# Shaping an antibody against a molybdenum metabolism regulator

The target is a molybdenum metabolism regulator from Bacillaceae, possibly a single domain of it. Its binding site combines hydrophobic helical surface with loops rich in acidic residues. The binder is an antibody Fv. All structures and binding changes here are computed by a model, and none is measured.

Target sequence: MNKQQFWQLIEQSNKQEEPIEWLTETLAQKEVAEIVDLEYYFQTFQQESYQSRLWAAAYLLMDGCSDDTFDYFCGWLIIQGEETFHKVLESPEYLAAYITEENLGEEGYPQNEELLTAGFDACTLKKTGDIK

Starting design: VH: QVQLQQSDAELVKPGASVKISCKASGYTYKLGGMHWAKQKPEQGLEWIGYININRGTTKYNEKFKGKATLTADKSSSTAYMQLNSLTSEDSAVYFCKRQGSPHWGQGTTLTVSS VL: DIQMTQSPASLSVSVGETVTITCRASENIRKLVAWYQQKQGKSPQLLVYAAEFLLDGVPSRFSGSGSGTQYSLKINSLQSEDFGSYYCQHSDGETATFGGGTRLEIK

Predicted starting complex, target first:
């Protein structure tokens, strides 16, 4: 799996009713090497998100954040897709125009914890037939 | 423009209850929380608690558990704080602050007169 | 559970002086600090968020700094409109704690 295929998979997941569940199940059907590649790209983009300007934007959006909730914010940002991810990293102010009730989900937060564990959950599902 | 409108000042007797409202208008996004703070005359700010307007879940400063009850109405974008068993120690200005906004409500002055 | 110890409690200074207000957190709070200004009879106004970032429209004579457990608000070349009360705040999104406040008075 290369970088372009990673983003294509992310964007395909967004067409699903349950994006992360679909992503996990889809990854479980792939070779372990591809699951590892997805985890590598996710960690790479998450690491790129560790910028003081983005941390400050998350602080304003959420009235502060922990290390954990910042990681969930980064997961949410990645799941928005390649174009949004890069626009926000280039100019975090873009978030003010981008955020809608629909892309925050029912909890009203720009957070996605499930993406952080999708690769691990896919490997577990592949070996056991059960995520948990 | 983002606006938080709090209910009018209250004058009440000891032992009564009061319900203070905070209505949000002008927001373009629906971040889920409202914070509340207390300020007694010539004193500092104390955080009371937080409510997620979408889920109704709450977190409280331990000092205010049993004193304050936070509720919300998602359809009207209004948060509420009920204060029970009022004493003179509850005389203060009470502020709301919307999560994700730097703006605070104008404050609601509560006077508990014995 | 986080405690914020703010100092000094009050400060008497002249226009044009430089002021530093400090907050110490009971544990590492990872720059989750805001600074507020409050004028008599008004709502608090946000100045600094995430320890060091100025809200748009705040004069550049204000600056925030710090990491770990130690944080500061600095006001260079104090102006007459800067007198009032200042509060540090830790916030993690769902909980918050204010420092005890600093009353900044004209000398």
């Amino acid at each position: 799996m290369n970088k372009q295929q990673f983003w294509q998979l992310i964007e395909q997941s967004n067409k699903q009713e349950e994006p992360i569940e679909w992503l996990t199940e889809t990854l479980a059907q792939k070779e372990v090497a591809e699951i590892v590649d997805l985890e590598y790209y996710f960690q790479t983009f998450q690491q790129e998100s560790y910028q003081s300007r983005l941390w400050a934007a998350a602080y304003l959006l959420m009235d502060g954040c922990s290390d954990d909730t910042f990681d969930y914010f980064c997961g949410w940002l990645i799941i928005q897709g390649e174009e949004t991810f890069h626009k926000v990293l280039e100019s975090p102010e873009y978030l003010a125009a981008y955020i809608t009730e629909e892309n925050l989900g029912e909890e009203g937060y720009p957070q996605n914890e499930e993406l952080l564990t999708a690769g691990f959950d896919a490997c577990t599902l592949k070996k056991t037939g059960d995520i948990k | 423009q983002v606006q938080l409108q709090q209910s009018d000042a209250e004058l009440v007797k000891p032992g009564a209850s009061v319900k203070i409202s905070c209505k949000a208008s002008g927001y373009t996004y629906k971040l889920g929380g409202m914070h509340w703070a207390k300020q007694k005359p010539e004193q500092g700010l104390e955080w009371i608690g937080y409510i997620n307007i979408n889920r109704g879940t709450t977190k409280y400063n331990e000092k205010f558990k049993g004193k304050a009850t936070l509720t919300a109405d998602k359809s009207s974008s209004t948060a509420y704080m009920q204060l029970n068993s009022l004493t003179s120690e509850d005389s203060a200005v009470y502020f709301c602050k919307r999560q994700g906004s730097p703006h605070w409500g104008q404050g609601t002055t509560l006077t508990v007169s014995s | 559970d986080i405690q914020m110890t703010q100092s000094p409690a009050s400060l008497s200074v002249s226009v044009g002086e430089t002021v530093t207000i400090t907050c110490r957190a009971s544990e590492n709070i990872r720059k989750l600090v805001a600074w507020y200004q409050q004028k008599q009879g008004k709502s608090p106004q946000l100045l600094v968020y995430a320890a060091e970032f100025l809200l748009d429209g705040v004069p550049s004579r204000f600056s925030g700094s710090g990491s770990g457990t130690q944080y500061s608000l600095k006001i260079n070349s104090l102006q007459s409109e800067d007198f009032g009360s200042y509060y540090c705040q830790h916030s993690d999104g769902e909980t918050a704690t204010f420092g005890g406040g600093t009353r900044l008075e004209i000398k």

Numbering is sequential along each chain. Binder residues are marked heavy or light, and all others belong to the target. Each round modifies the baseline, the best design so far, and its substitutions are carried forward only if the prediction improves.

## The light chain along the helix and adjoining loop

In round 1, predicted binding after light R30K improves. Arginine both rests against D67 and forms a salt bridge with it, while lysine keeps only the bridge. Hydrogen bonds also appear from heavy N52 to the E107 backbone and between the backbones of heavy G100 and L61. The local contacts alone do not explain the gain. This design becomes the baseline.

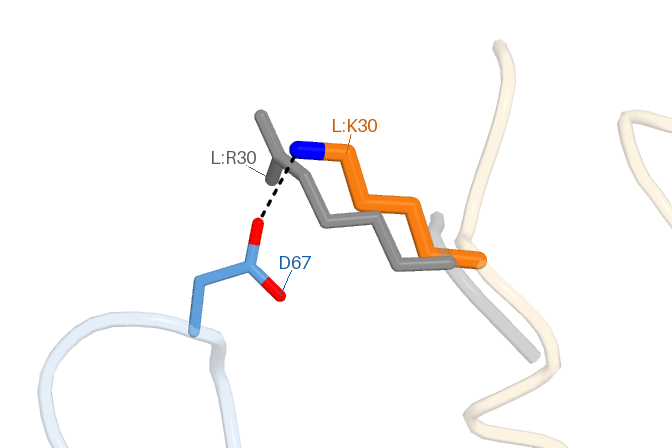
Light R30K beside D67, with the old side chain gray, the new one orange and target residues blue. Here and below, any dashes link polar atoms that lie close in one sampled model; the description keeps to bonds found in a majority of the models.

Round 2 brings light L32V + light Y49P, and the modelled complex weakens. Valine keeps leucine's contacts with G64 and C65 and adds S66, but loses the aromatic W55 and Y59. Proline retains A56 and Y59 but cannot reach L60. The pose shifts, and the salt bridge from heavy K97 to D63 breaks. Reduced hydrophobic coverage may be responsible, though neither substitution is isolated.

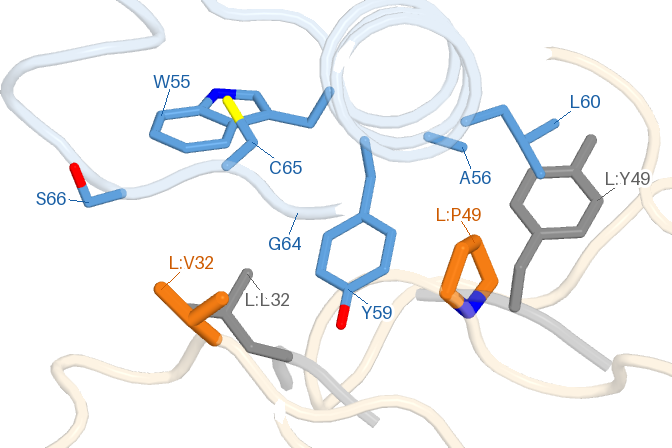
Light L32V + light Y49P with W55, Y59, L60 and their neighbors.

Bearing light K31Y in round 3, the binder is predicted to bind with about the same strength. Both side chains lie against W55, so an aromatic ring apparently offers little beyond lysine's hydrocarbon stem.

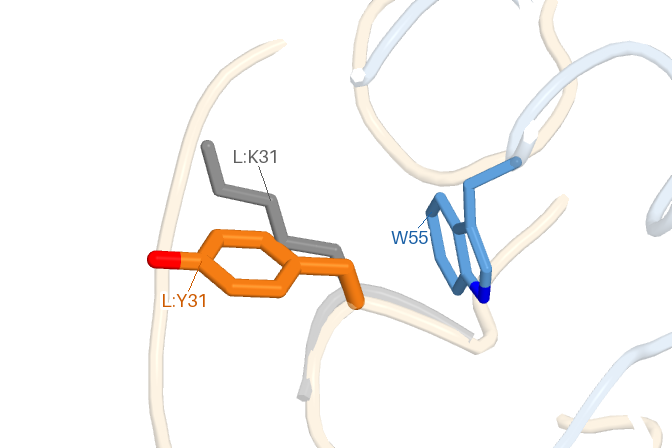
Light K31Y beside W55.

In round 4, light V33L + light L55A is expected to make binding weaker. Light position 33 keeps its hydrogen bond to Y59, which uses the binder's backbone. Alanine, however, loses the contact light L55 makes with L60. Uncovering that hydrophobic residue is a plausible cost, although the larger light L33 may contribute.

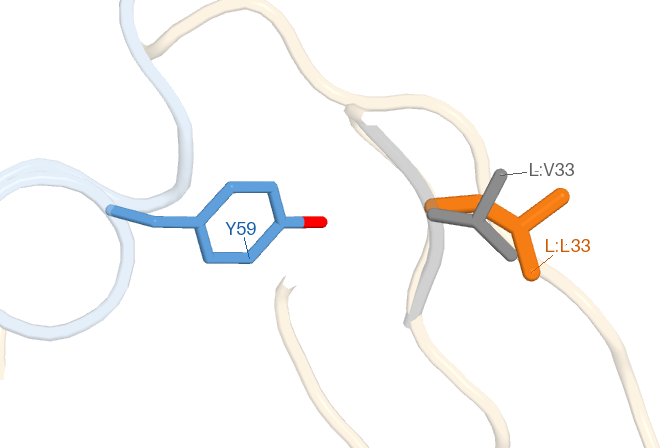
Light V33L beside Y59.

Checked in silico in round 5, light F53G looks like a large downgrade. Phenylalanine lies across S52, R53 and A56 on the helix, whereas glycine makes no lasting contact. Nearby, light A50 also loses A56. The ring probably both buries surface and steadies its loop.

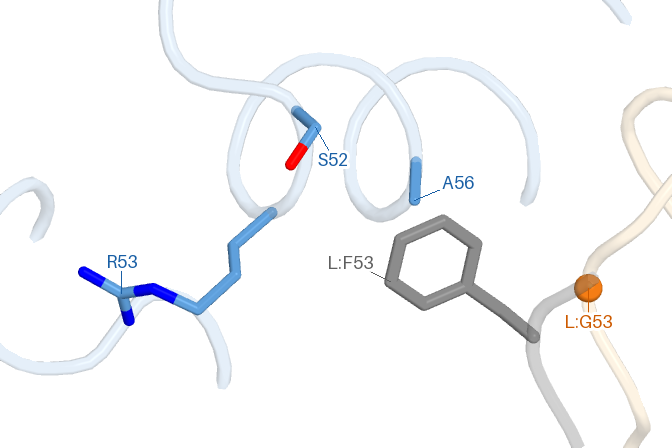
Light F53G with S52, R53 and A56.

## Both chains around D63

After heavy K97R + light L32Y in round 6, the binder is predicted to bind far more loosely. Arginine preserves the D63 salt bridge, and tyrosine trades G64 for S66 while adding hydrogen bonds to Y59 and D67. Yet heavy Q99 loses its hold on M62, and heavy R55 its bridge to E107. The bulkier side chains may gain local contacts at the expense of the wider fit.

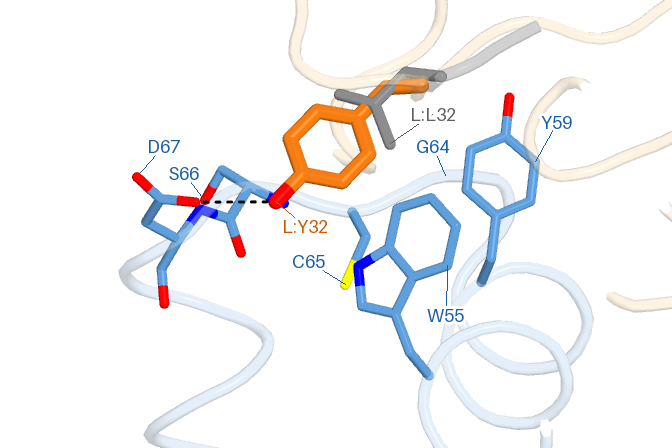
Light L32Y with W55, Y59 and the loop from G64 to D67.

In round 7, computed binding after heavy Y50M + heavy G100M is reduced. Heavy position 50 only grazes Y109 either way. At heavy position 100, methionine replaces a backbone hydrogen bond to L61 with packing against L61 and I99, while neighboring heavy Q99 loses M62. A side chain in place of glycine may distort this loop, but the pair cannot be separated.

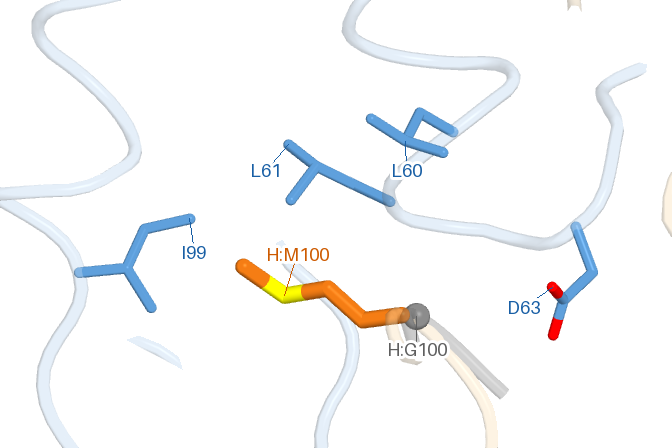
Heavy G100M with L60, L61, D63 and I99.

Owing to heavy K97N + light L55Y in round 8, the modelled complex weakens sharply. Short, neutral asparagine loses the salt bridge to D63, and tyrosine fails to keep leucine's contact with L60. Either loss could matter. Notice that a larger side chain does not guarantee more contact.

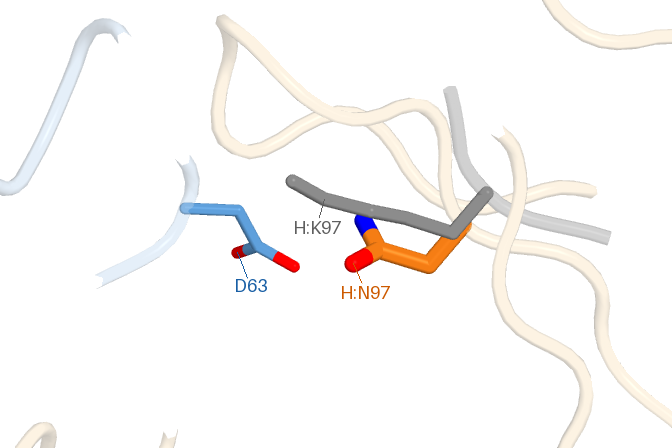
Heavy K97N beside D63.

Bearing light F53H + light D92Y in round 9, the binder is predicted to bind much less strongly. Histidine keeps S52 but exchanges R53 and A56 for W55, and tyrosine loses aspartate's faint contact with the loop from D63 to S66. The pose shifts, again parting heavy Q99 from M62. A more polar ring on the helix, extra bulk by the loop, or both may be the cause.

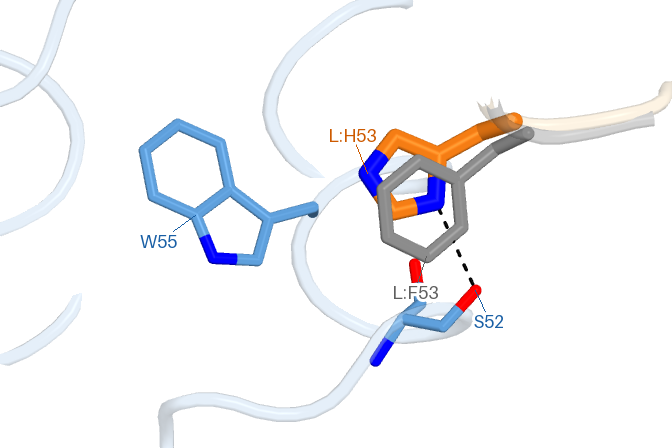
Light F53H with S52 and W55, the old binder laid onto the new pose.

## The loop from I99 to P110

In round 10, heavy Y29W is expected to make binding neither stronger nor weaker. Tyrosine merely brushes I99, and tryptophan merely brushes E101. The backbone bond between heavy G100 and L61 disappears without evident cost, suggesting that it is dispensable.

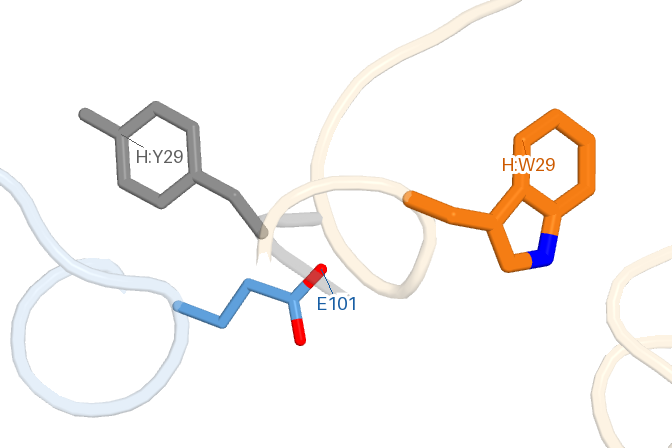
Heavy Y29W beside E101, the old binder laid onto the new pose.

Modelled in round 11, light E94D looks like a wash. The shorter aspartate loses glutamate's hydrogen bond to Y109. That bond may be worth little, as often happens when water can replace a polar partner.

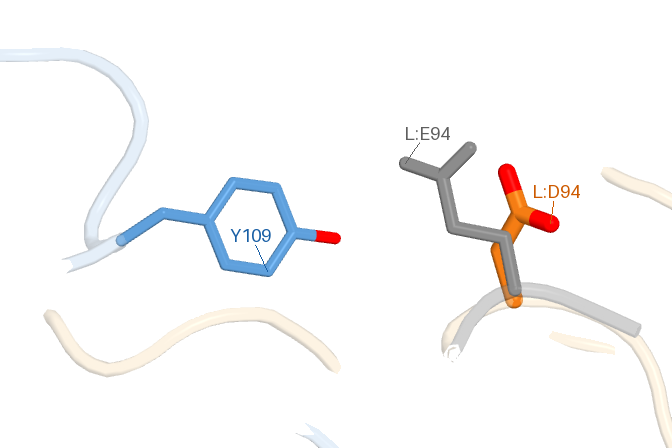
Light E94D beside Y109.

After heavy Y29V + heavy L31F in round 12, the binder is predicted to bind tighter. Heavy position 29 swaps a marginal contact with I99 for one with L61. At heavy position 31, leucine rests on L104 alone, whereas phenylalanine also reaches L61, M62, I99, Y109 and P110. Filling this hydrophobic pocket is the likeliest explanation, although valine's share is unknown. The hydrogen bonds gained in round 1 are lost, and heavy K30 now meets T100. Both substitutions join light R30K in the baseline.

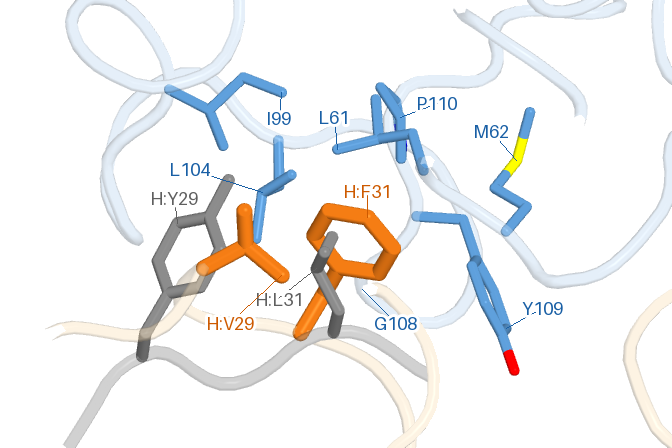
Heavy Y29V + heavy L31F with L61, M62, I99, L104, G108, Y109 and P110.

## The acidic loops and the neighboring helix

In round 13, predicted binding after heavy K97H falls steeply. Lysine pairs with D63, but the histidine variant cannot be placed reliably on the target, so its contacts are unknown. Histidine is shorter and mostly uncharged at neutral pH, which suggests that reach and charge both matter here.

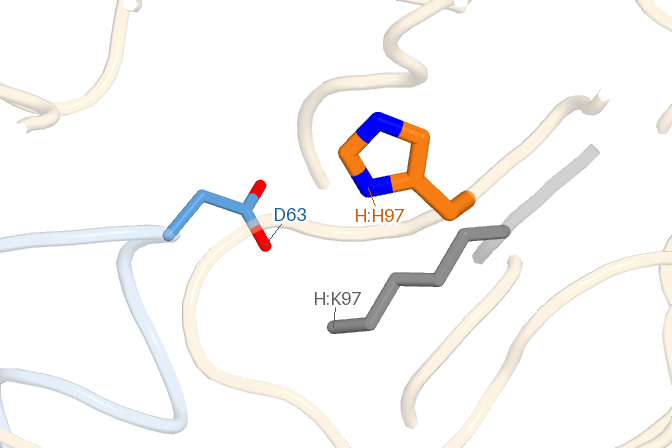
Heavy K97H beside D63.

With light S91N in round 14, the modelled complex weakens greatly. Asparagine keeps serine's hydrogen bond to the D63 backbone and also presses against that residue. Although new hydrogen bonds form elsewhere, heavy F31 loses M62 and Y109. Extra bulk here may disturb the seating of that ring.

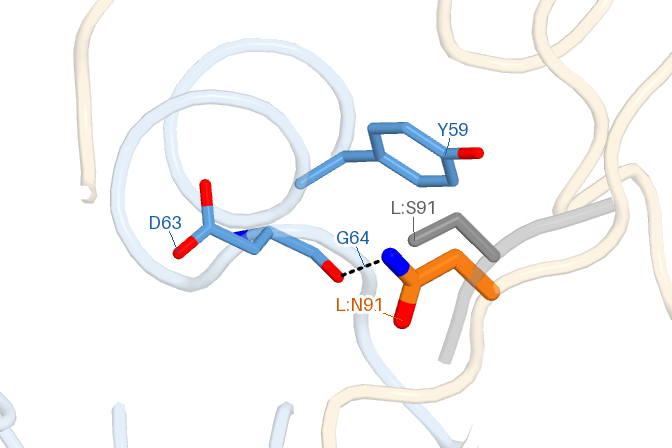
Light S91N with Y59, D63 and G64.

Bearing heavy R55V in round 15, the binder has essentially unchanged predicted affinity. In this baseline, arginine lies against E107 without a salt bridge, and valine hardly reaches it. The contact appears to contribute little.

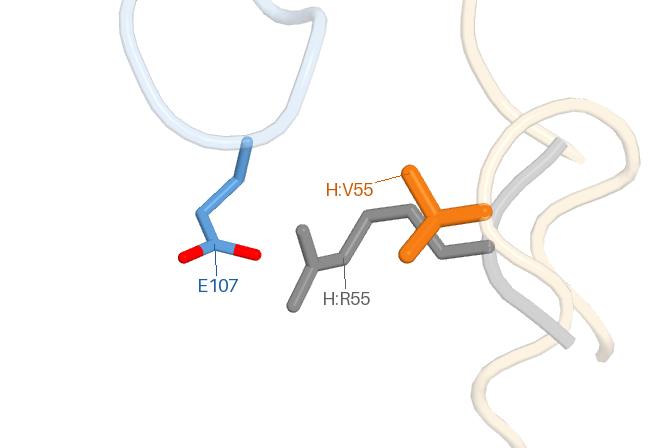
Heavy R55V beside E107.

In round 16, light Y49D + light S91G is expected to make binding far weaker. No dependable arrangement of the complex emerges, so we reason from the old contacts. Aspartate puts a charge where tyrosine covers A56, Y59 and L60, and glycine removes the hydroxyl that bonds to the D63 backbone. Either could be costly.

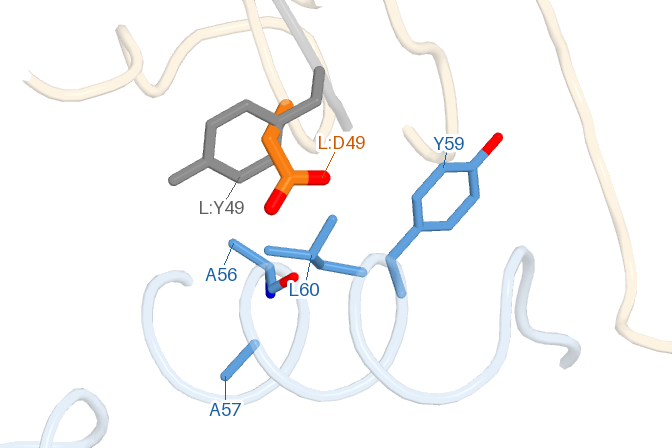
Light Y49D with A56, A57, Y59 and L60.

## The whole interface

The best design comes from round 12 and carries light R30K + heavy Y29V + heavy L31F. Its predicted binding is far better than the starting design's, and its interface is modelled with confidence.

Final design: VH: QVQLQQSDAELVKPGASVKISCKASGYTVKFGGMHWAKQKPEQGLEWIGYININRGTTKYNEKFKGKATLTADKSSSTAYMQLNSLTSEDSAVYFCKRQGSPHWGQGTTLTVSS VL: DIQMTQSPASLSVSVGETVTITCRASENIKKLVAWYQQKQGKSPQLLVYAAEFLLDGVPSRFSGSGSGTQYSLKINSLQSEDFGSYYCQHSDGETATFGGGTRLEIK

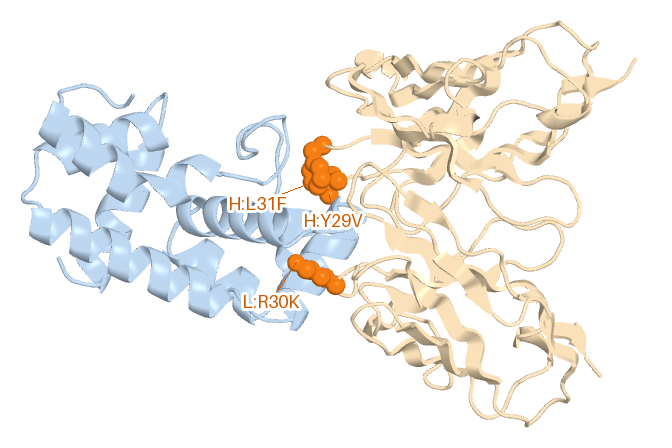
The final complex, with the target pale blue, the binder pale orange and side chains that differ from the start as orange spheres.

The predictions favor hydrophobic coverage on both sides of a precise polar center. On one side, phenylalanine at heavy position 31, tested alongside heavy V29, fills the pocket around L61, L104 and Y109. On the other, aromatic light F53 and light Y49 cover the helix, probably helped by leucines at light positions 32 and 55. Between them, D63 is best served by lysine at heavy position 97 and a small serine at light position 91. For D67, lysine is preferred to arginine at light position 30.

The predictions disfavor stripping hydrophobic side chains from the face that meets the helix, replacing heavy K97, or crowding the D63 loop, even when new contacts result. Light positions 31 and 94 and heavy position 55 tolerate the substitutions tried, but gain nothing from them.